# Recognition of an immunity protein surface by a helical minibinder

The target is immunity protein 50 of a polymorphic toxin system, from Janthinobacterium.

Target sequence: MHVFSIGDTNFEVDVAKSRISLAARADGMREINIRIEADDDVFMRLTEDDDAPWSWALYPPSFILQGLLVAGADAAPVHMLAVDASCTEGECSLYMMDYHDVAELRLVELSSQRLALAGKVDFFGSSLPFAIDMPRMV

Starting binder sequence: SKREAKYERMLAEMSPEEREKYRERTLAFLRKIIRKLREDEEGESEEEKQEKIAILRFLISELEEDPDLVFPVIGFVMENGLL

Here is the predicted structure of the unmutated complex.
């Protein structure tokens, strides 16, 4: 099952357009780079009704996490109870029409089998839960 | 900008069929915004509404004549608060 949810809405994942990497560095750290794109067909179905919650949006959301550094052995799963966006060397954003910062981000699991992460994003003054949970296809 | 970089990445990954699909979707979106503005009796002044509608109609006309304007039009809408 592929989950890319914001609030009560699951947009699902476009696996072909999504990328996950976890690469060893010379300094003994591992670098995580993640781009998750939501499924366009699912997005269109979920937003078809003018009264649907996200019907004002033009294209599906995407999530970018670049340059997250973690310690650990090469093949070991990564579990981080708190991801501090200031500790990433690049971007940590959820895109829905524009970019939005993600708060309280947790990397629940990144392994050879699974990517799971959760956090919160503010939309229109409301803090909404945000989650990705998918099999790791690459 | 981050937004511009996102749009460039999306464009680079689109087939011609996807580009046309997004162009048609963008036109429908702009027309929906106009309809919502006309139906809103509690929001902005009539003067503000008509200014936004005029801009949106101009953007529709431009995008109808040049399909390569999809993301520039979206960027303009976002930067000028036309949502």
């Amino acid at each position: 099952m592929h989950v890319f949810s914001i609030g009560d809405t699951n947009f699902e994942v476009d696996v072909a357009k999504s990328r996950i990497s976890l690469a060893a560095r010379a300094d003994g750290m591992r670098e995580i780079n993640i781009r998750i794109e939501a499924d366009d067909d699912v997005f269109m179905r979920l937003t078809e009704d003018d009264d649907a919650p996200w019907s004002w949006a033009l294209y599906p959301p995407s999530f970018i996490l670049q340059g997250l550094l973690v310690a650990g052995a090469d093949a070991a799963p990564v579990h981080m109870l708190a991801v501090d966006a200031s500790c990433t060397e690049g971007e940590c954003s959820l895109y829905m029409m524009d970019y939005h910062d993600v708060a309280e981000l947790r990397l629940v699991e990144l392994s050879s089998q699974r990517l799971a992460l959760a956090g919160k994003v503010d939309f229109f003054g409301s803090s909404l839960p945000f989650a990705i949970d998918m099999p790791r296809m690459v | 900008s981050k937004r511009e970089a996102k749009y460039e990445r999306m464009l680079a990954e689109m087939s011609p069929e996807e580009r046309e699909k997004y162009r048609e979707r963008t036109l429908a979106f702009l027309r929906k915004i106009i309809r919502k503005l006309r139906e809103d009796e509690e929001g902005e002044s009539e003067e503000e509404k008509q200014e936004k509608i005029a801009i949106l109609r101009f953007l529709i006309s431009e995008l109808e004549e040049d399909p390569d304007l999809v993301f520039p039009v979206i960027g303009f809408v976002m930067e000028n608060g036309l949502l």

Every structure and every verdict on binding here is a prediction computed from a modelled interface; nothing is measured.

## p.Ile74Pro

The mutation lies in helix 4 of the binder, where Ile74 makes apolar contact with the target's Leu58. Proline is also apolar, but shorter and more rigid.

Note on p.Ile74Pro: predicted binding goes down, so the starting design remains the current lead. Pro74 still touches Leu58 and adds the target's Met97. The visible losses are in helix 1, where Lys2 leaves target Glu91 and Tyr99, and Lys6 leaves Tyr95. The cost probably arises there rather than at position 74 itself.

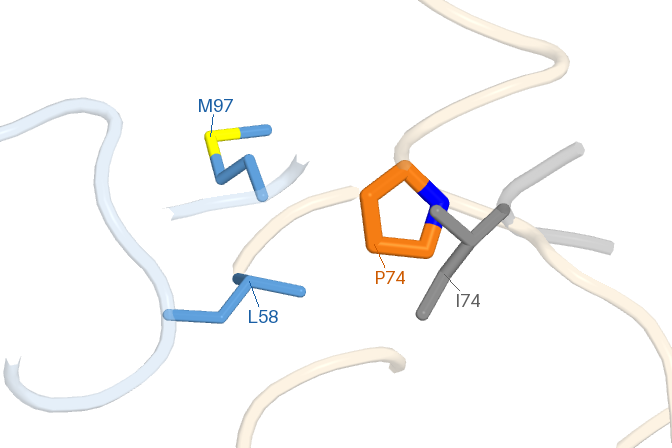
Close-up of p.Ile74Pro, with the old side chain in gray, the new one in orange, and target residues Leu58 and Met97 in blue. Here and below, any dashes link polar atoms that lie close in one sampled model; only those that persist from model to model count as bonds in the text.

## p.Glu13Leu with p.Ile74Arg

In helix 1, Glu13 forms a salt bridge with the target's Arg35; in helix 4, Ile74 rests against target Leu58. This mutant makes the first position apolar and the second positively charged.

With this pair, the association of binder and target is predicted to deteriorate badly, and the current lead stands. The model gives no trustworthy placement, so new contacts cannot be read. Leucine cannot pair with Arg35, and arginine brings charge to an apolar contact; either could contribute, and the pair does not separate them.

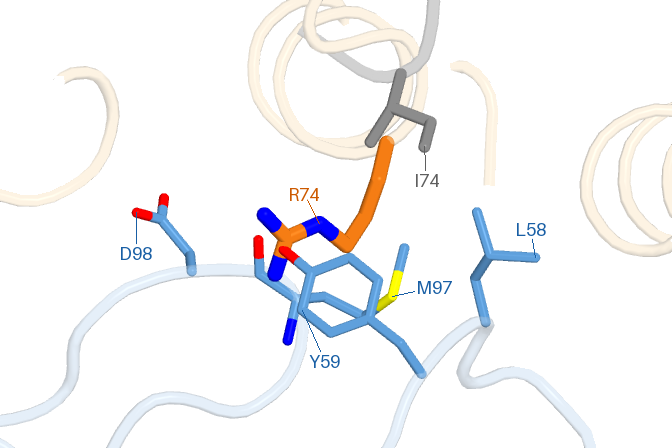
Close-up of p.Ile74Arg, with the mutant laid onto the earlier design's pose and target residues Leu58, Tyr59, Met97 and Asp98 drawn.

## p.Lys2Tyr, p.Arg3Glu, p.Glu13Arg and p.Phe29Ser

Three of these mutations are in helix 1. Lys2 contacts target Glu91 and Tyr99, Arg3 pairs with Asp98, and Glu13 pairs with Arg35. The fourth is in helix 2, where Phe29 sits against target Trp56, Leu58 and Met97.

Taken together, the four appear to disfavor predicted binding strongly, and the current lead is unchanged. No reliable pose emerges. Two of the changes set like charges against each other, Glu3 near Asp98 and Arg13 near Arg35, while Ser29 gives up a large apolar ring. Their separate shares are unknown.

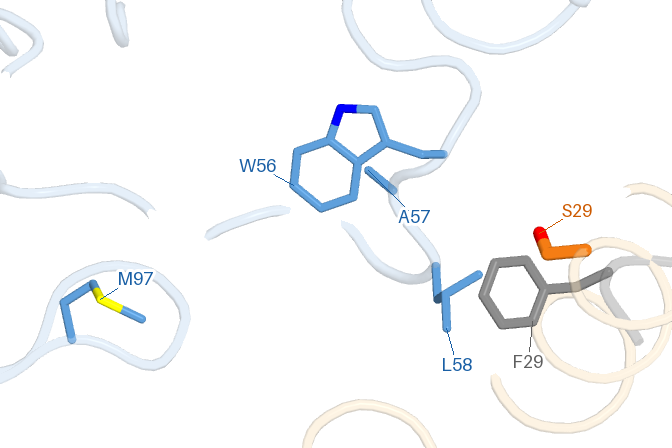
Close-up of p.Phe29Ser, with target residues Trp56, Ala57, Leu58 and Met97 drawn.

## p.Lys6Phe, p.Tyr22Phe, p.Phe71Met and p.Ile74Pro

Lys6, in helix 1, forms a salt bridge with target Glu37 and lies against Tyr95. Tyr22, in helix 2, hydrogen-bonds to Asp40 and contacts Tyr59. Phe71, in a loop, has no steady target contact, and Ile74 touches Leu58. Proline at 74 returns here in new company.

Note on this group: predicted binding goes up, and all four mutations carry forward in the new current lead. Phe6 now contacts target Ser62, Ile64 and Tyr95, Phe22 contacts Leu58, and Pro74 contacts Leu58 and Met97; Met71 touches nothing steadily. Lys2 also gains a hydrogen bond to Ser93, and Lys36 a salt bridge to Asp51. Added apolar contact at position 6 is a plausible contributor, but the gain belongs to the group.

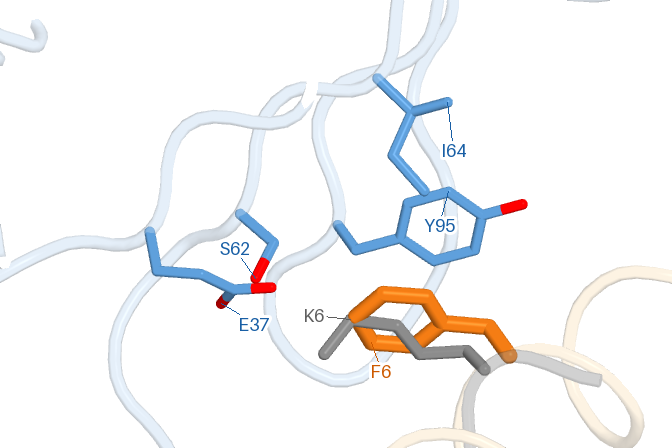
Close-up of p.Lys6Phe, with target residues Glu37, Ser62, Ile64 and Tyr95 drawn.

## p.Lys21Ala

Lys21, in helix 2, forms a salt bridge with the target's Asp40. Alanine removes both the charge and most of the side chain.

With p.Lys21Ala, the association is predicted to deteriorate, and the current lead is kept. Ala21 has no steady contact with the target. Tyr7 also loses its hydrogen bond to the backbone of Met97, while Lys32 gains contacts with Ser55 and Trp56. The likeliest reason is that Asp40 loses a positive partner.

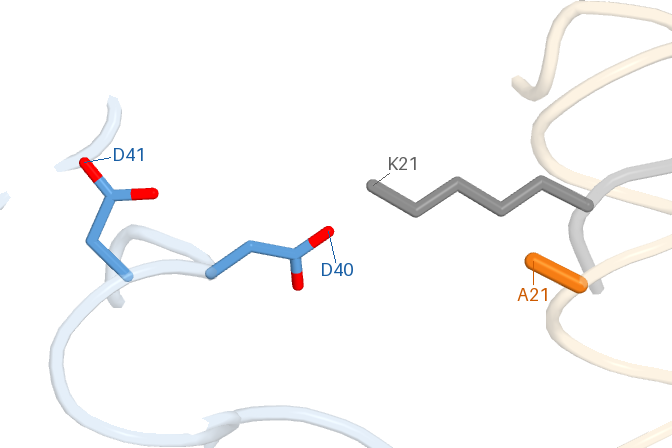
Close-up of p.Lys21Ala, with target residues Asp40 and Asp41 drawn.

## p.Phe29His

Phe29, in helix 2, contacts target Trp56, Leu58 and Met97. Histidine keeps an aromatic ring, but a smaller and more polar one.

Taken on its own, p.Phe29His appears to disfavor predicted binding strongly, so the current lead holds its place. His29 stays against Trp56 and Leu58 and gains a hydrogen bond to the backbone of Trp56, but it loses Met97. Elsewhere, Lys36 loses its salt bridge to Asp51. The new polar contact seems not to repay the loss of apolar surface.

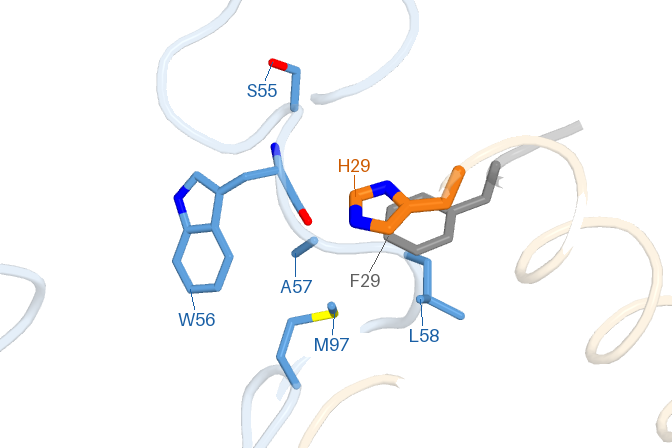
Close-up of p.Phe29His, with target residues Ser55, Trp56, Ala57, Leu58 and Met97 drawn.

## p.Tyr7Phe, p.Glu13Gln, p.Phe29Leu and p.Lys32Glu

In helix 1, Tyr7 hydrogen-bonds to the backbone of target Met97, and Glu13 pairs with Arg35. In helix 2, Phe29 contacts Trp56, Leu58 and Met97, while Lys32 lies against Asp50 and hydrogen-bonds to the backbone of Ser55.

Note on this quartet: predicted binding goes down sharply, and the current lead survives. The pose is too uncertain for contacts to be assigned. Glu32 would bring negative charge towards Asp50, and neutral Gln13 cannot form a salt bridge with Arg35. These are possible causes, not separable ones.

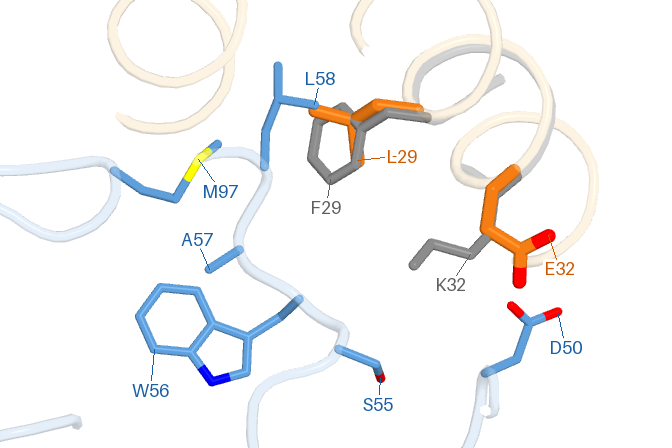
Close-up of p.Phe29Leu and p.Lys32Glu, with the mutant laid onto the earlier design's pose and target residues Asp50, Ser55, Trp56, Ala57, Leu58 and Met97 drawn.

## p.Glu8Arg with p.Ser61Ala

Neither Glu8, in helix 1, nor Ser61, in helix 3, has steady contact with the target. One mutation reverses a charge; the other removes a hydroxyl group.

With this pair, the association is predicted to deteriorate, and the current lead stays. Arg8 and Ala61 remain out of contact. Lys2 gains a salt bridge to target Glu91 and Leu83 reaches Trp56, but Tyr7 loses its hydrogen bond to the Met97 backbone. These mixed changes do not clearly explain the result.

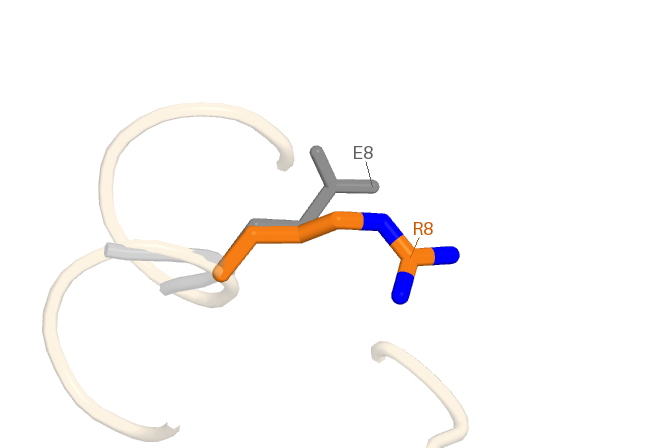
Close-up of p.Glu8Arg, with no target residue near enough to be drawn.

## p.Tyr7Val with p.Met10Ile

Both positions are in helix 1. Tyr7 hydrogen-bonds to the backbone of target Met97, and Met10 contacts target Tyr59. Each is replaced by a shorter, branched apolar residue.

Taken as a pair, these mutations appear to disfavor predicted binding strongly, and they are not carried forward. Neither Val7 nor Ile10 keeps steady contact with the target. Lys2 also loses Glu91 and Ser93, and Thr26 loses Leu58, although Met78 gains Phe124. The shorter side chains probably leave the helix 1 contact underfilled.

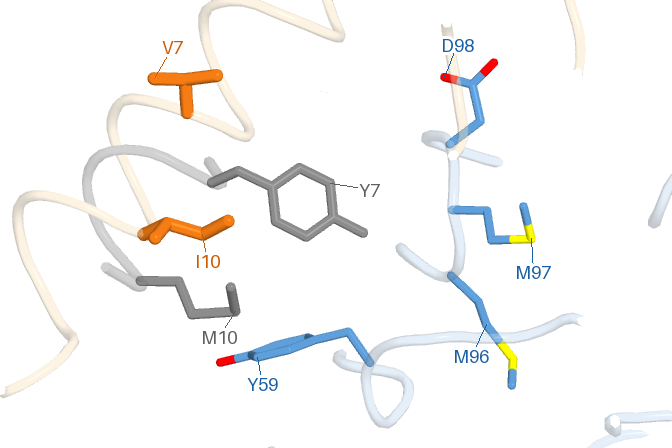
Close-up of p.Tyr7Val and p.Met10Ile, with target residues Tyr59, Met96, Met97 and Asp98 drawn.

## p.Lys2Leu, p.Lys21Gly, p.Phe22Tyr and p.Phe29Glu

In helix 1, Lys2 contacts target Glu91, Tyr95 and Tyr99 and hydrogen-bonds to Ser93. In helix 2, Lys21 pairs with Asp40, Phe22 touches Leu58, and Phe29 contacts Trp56, Leu58 and Met97.

Note on this group: predicted binding falls a long way, leaving the current lead in place. No dependable pose is available. Two positive charges disappear from an acidic neighborhood, and Glu29 would put a negative charge among apolar residues. Either fits the outcome, but the mutations cannot be ranked against one another.

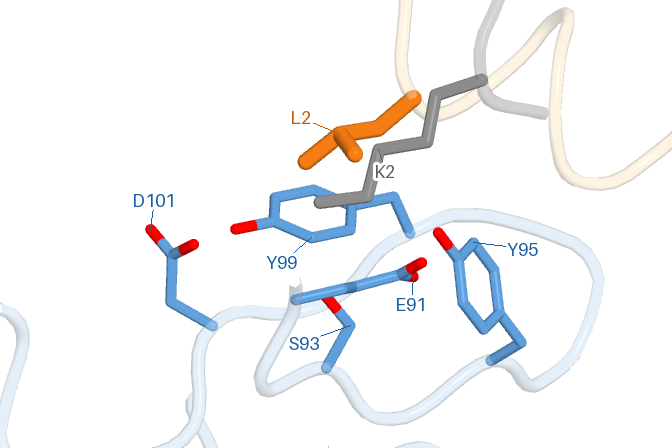
Close-up of p.Lys2Leu, with target residues Glu91, Ser93, Tyr95, Tyr99 and Asp101 drawn.

## p.Phe22Arg

Phe22, in helix 2, contacts the target's Leu58. Arginine is longer and positively charged, with acidic Asp40 nearby.

With p.Phe22Arg, the association is predicted to deteriorate, and Phe22 stays in the current lead. Arg22 does find partners: a salt bridge to target Asp40, a hydrogen bond to the backbone of Leu58, and contact with Tyr59. Lys2 and Lys21 gain salt bridges to Glu91 and Asp41, while Lys36 loses Asp51. More polar contacts do not bring a better prediction here, perhaps because the apolar contact with Leu58 is worth more.

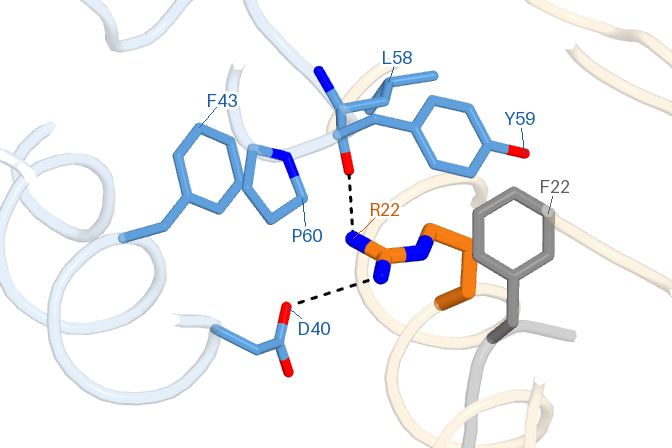
Close-up of p.Phe22Arg, with target residues Asp40, Phe43, Leu58, Tyr59 and Pro60 drawn.

## p.Phe29Met, p.Ser45Asp, p.Gln50Glu and p.Ser61Ala

Phe29 contacts target Trp56, Leu58 and Met97. Ser45, in a loop, and Gln50 and Ser61, both in helix 3, have no steady target contact.

Taken together, these mutations appear to disfavor predicted binding strongly, and the current lead remains. Met29 keeps Trp56 and Leu58 but loses Met97; the other three new residues still touch nothing steadily. Lys32 gains a hydrogen bond to Ser55, and Lys36 loses its salt bridge to Asp51. Losing the aromatic ring at 29 is a reasonable suspect, though the grouping leaves it unproven.

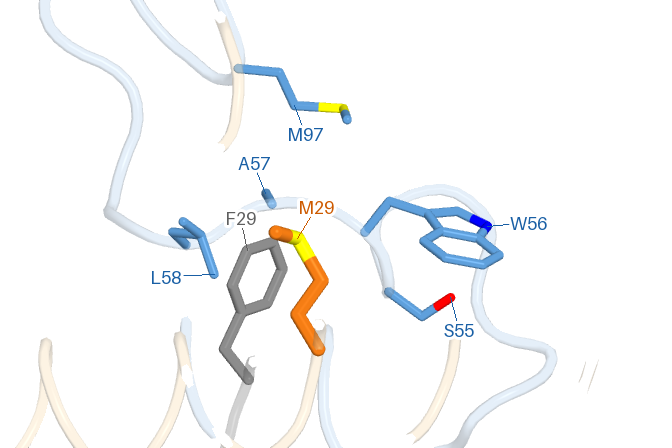
Close-up of p.Phe29Met, with target residues Ser55, Trp56, Ala57, Leu58 and Met97 drawn.

## p.Tyr7Val, p.Met10Val, p.Arg25Trp and p.Lys36Arg

In helix 1, Tyr7 hydrogen-bonds to the backbone of target Met97 and Met10 contacts Tyr59. In helix 2, Arg25 pairs with Asp40 and lies against Met44 and Leu58, while Lys36 pairs with Asp51.

Note on this group: predicted binding goes down steeply, and none of the four is kept. The model settles on no reliable pose. Trp25 cannot replace the positive charge facing Asp40, and the two valines are smaller than the residues they replace. Arg36 keeps its charge, so it is a less obvious suspect.

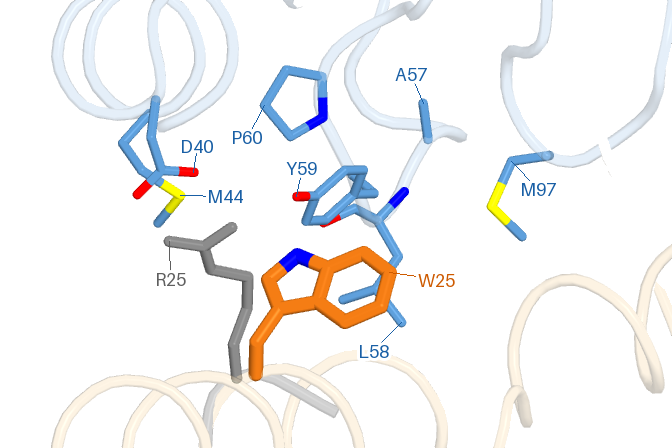
Close-up of p.Arg25Trp, with the mutant laid onto the earlier design's pose and target residues Asp40, Met44, Ala57, Leu58, Tyr59, Pro60 and Met97 drawn.

## p.Gln50Glu with p.Val73Ile

Gln50, in helix 3, and Val73, in helix 4, both lack steady target contact. One mutation adds a negative charge; the other slightly enlarges an apolar side chain.

With this pair, the association is predicted to improve, and both mutations enter the new current lead. Neither new residue touches the target steadily. Phe29 gains Ala57 and Leu83 gains Trp56, whereas Tyr7 loses its hydrogen bond to the Met97 backbone and Glu18 its salt bridge to Lys17. Any benefit is probably indirect, and the contacts do not settle its source.

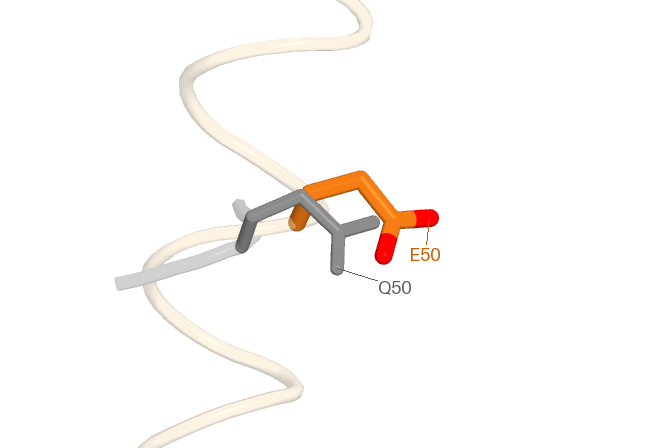
Close-up of p.Gln50Glu, with no target residue near enough to be drawn.

## p.Phe6Tyr with p.Lys36His

Phe6, in helix 1, contacts target Tyr59, Ser62, Ile64 and Tyr95. Lys36, in helix 2, hydrogen-bonds to the backbone of Asp50 and pairs with Asp51.

Taken as a pair, the mutations appear to disfavor predicted binding strongly, so the current lead retains Phe6 and Lys36. Tyr6 keeps all four contacts, but His36 has none that is steady, and Phe29 loses Ala57. The contacts point towards the lost positive charge at 36, though the added hydroxyl at 6 is not cleared.

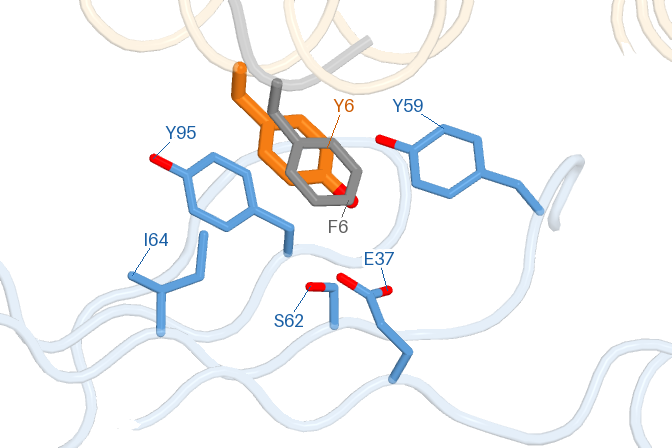
Close-up of p.Phe6Tyr, with target residues Glu37, Tyr59, Ser62, Ile64 and Tyr95 drawn.

## p.Arg9His, p.Glu13Asp, p.Thr26Ser and p.Lys32Phe

In helix 1, Arg9 pairs with target Glu37 while lying close to the like-charged Arg35, and Glu13 pairs with Arg35. In helix 2, Thr26 touches Leu58, and Lys32 lies against Asp50 and hydrogen-bonds to the backbone of Ser55.

Note on this group: predicted binding goes down markedly, and the current lead is unchanged. No pose is firm enough to interpret. Phe32 removes a positive charge beside Asp50, and Asp13 keeps its charge on a shorter side chain. The drop cannot be assigned to any one mutation.

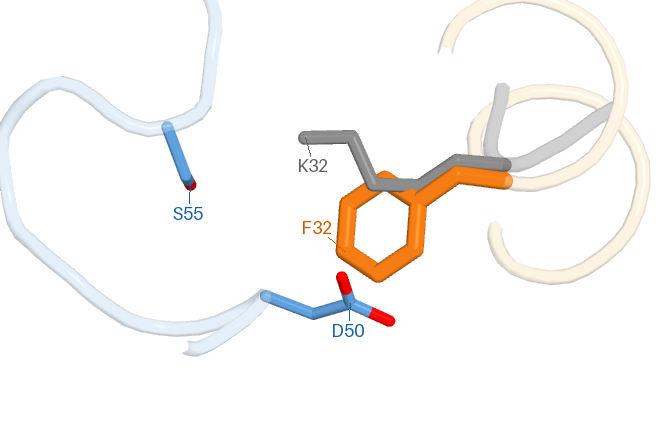
Close-up of p.Lys32Phe, with the mutant laid onto the earlier design's pose and target residues Asp50 and Ser55 drawn.

## p.Glu13Val

Here position 13, in helix 1, changes alone. Glu13 forms a salt bridge with target Arg35; valine is uncharged and apolar.

With p.Glu13Val, the association is predicted to deteriorate severely, and Glu13 stays. Val13 has no steady target contact. Phe6 loses Ser62 and Phe29 loses Ala57, while Met78 gains Phe124. The simplest inference is that Arg35 needs a negative partner, which valine cannot supply.

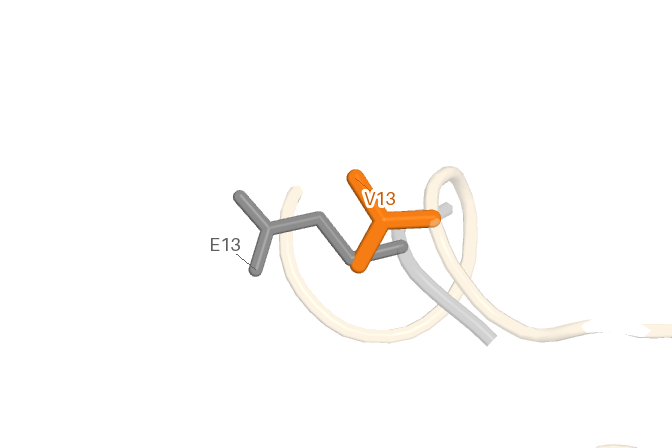
Close-up of p.Glu13Val, with the old binder laid onto the new pose and no target residue near enough to be drawn.

## p.Glu8Arg, p.Phe22Tyr, p.Ile73Val and p.Pro74Lys

Glu8, in helix 1, and Ile73, in helix 4, have no steady target contact. Phe22, in helix 2, contacts Leu58 and Tyr59; Pro74, in helix 4, contacts Leu58, Tyr59 and Met97.

Taken together, the four appear to disfavor predicted binding strongly, and the current lead is kept. Tyr22 makes only marginal contact with Leu58 and Tyr59, Val73 only grazes Leu58, and Lys74 retains Met97 alone. Arg8 remains out of contact. Phe29 also loses Ala57 and Met97, although Arg25 gains Phe43 and Leu58. Charged lysine probably suits the apolar contact at 74 poorly, but the effect is shared.

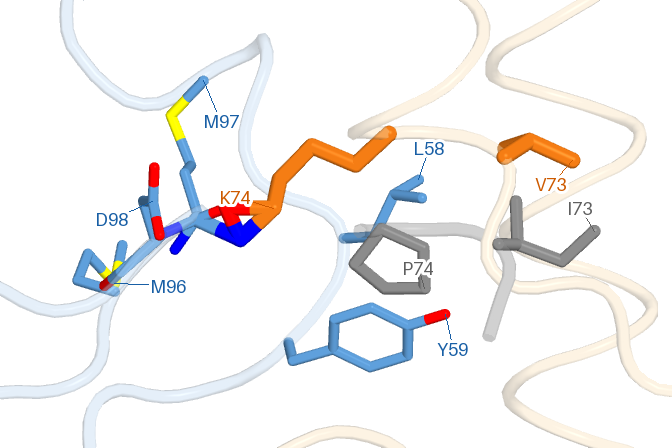
Close-up of p.Pro74Lys and p.Ile73Val, with target residues Leu58, Tyr59, Met96, Met97 and Asp98 drawn.

## p.Ile33Leu

Ile33 lies in helix 2 without steady target contact. Leucine has the same size and apolar character, but branches differently.

Note on p.Ile33Leu: predicted binding goes up, and the mutation joins the lead. Leu33 still makes no steady target contact; the one noted gain is Arg3 against target Met97. The effect is probably indirect, and the contacts explain little of it.

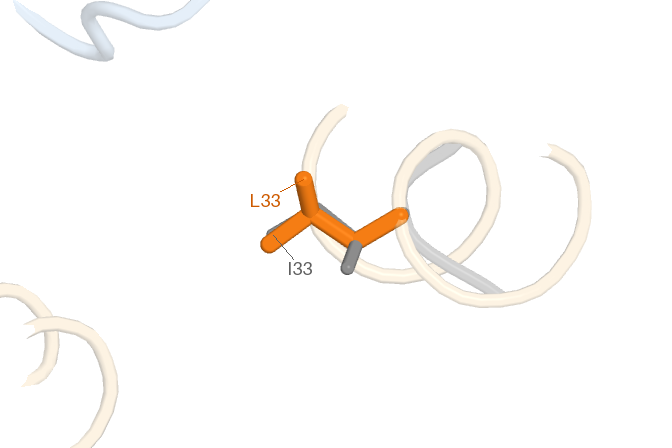
Close-up of p.Ile33Leu, with no target residue near enough to be drawn.

## The final design

The p.Ile33Leu mutant is the best design overall, and its binding is predicted to be far better than that of the start. It combines p.Lys6Phe, p.Tyr22Phe, p.Ile33Leu, p.Gln50Glu, p.Phe71Met, p.Val73Ile and p.Ile74Pro.

Final binder sequence: SKREAFYERMLAEMSPEEREKFRERTLAFLRKLIRKLREDEEGESEEEKEEKIAILRFLISELEEDPDLVMPIPGFVMENGLL

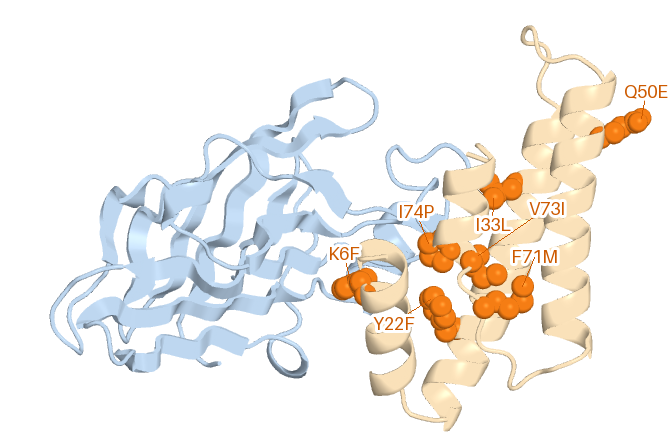
The whole final complex, with the target in pale blue, the binder in pale orange, and the side chains that differ from the start as orange spheres.

## What this target wants from a binder

The predictions favor an apolar center with charges matched around it. Position 29 calls for phenylalanine against target Trp56, Leu58 and Met97: histidine alone is much worse, and serine, leucine, glutamate and methionine appear only in losing groups. Phenylalanine at 6 and 22 arrives in a favorable group. Arginine alone at 22 is worse despite its new polar contacts; tyrosine at either position appears only in losing combinations.

Position 13 calls for glutamate facing target Arg35. Valine alone is much worse, and no grouped replacement succeeds, including aspartate. Lysine at 21 is favored opposite Asp40. Keeping Lys2, Arg3, Arg25, Lys32 and Lys36 near the target's acidic residues is sensible, though their replacements are tested only in groups. The same caution covers Tyr7 and Met10, whose smaller replacements all fall in losing sets.

Position 74 depends on context: proline is worse alone in the start, yet belongs to a favorable group later. Arginine and lysine there occur only in losing groups. Away from the interface, p.Ile33Leu helps alone and p.Gln50Glu with p.Val73Ile helps as a pair, so residues without target contact still deserve attention.

What to avoid, on these predictions, is polar or shortened side chains at the apolar center, loss of the charge facing Arg35 or Asp40, and the assumption that more polar contacts mean better binding.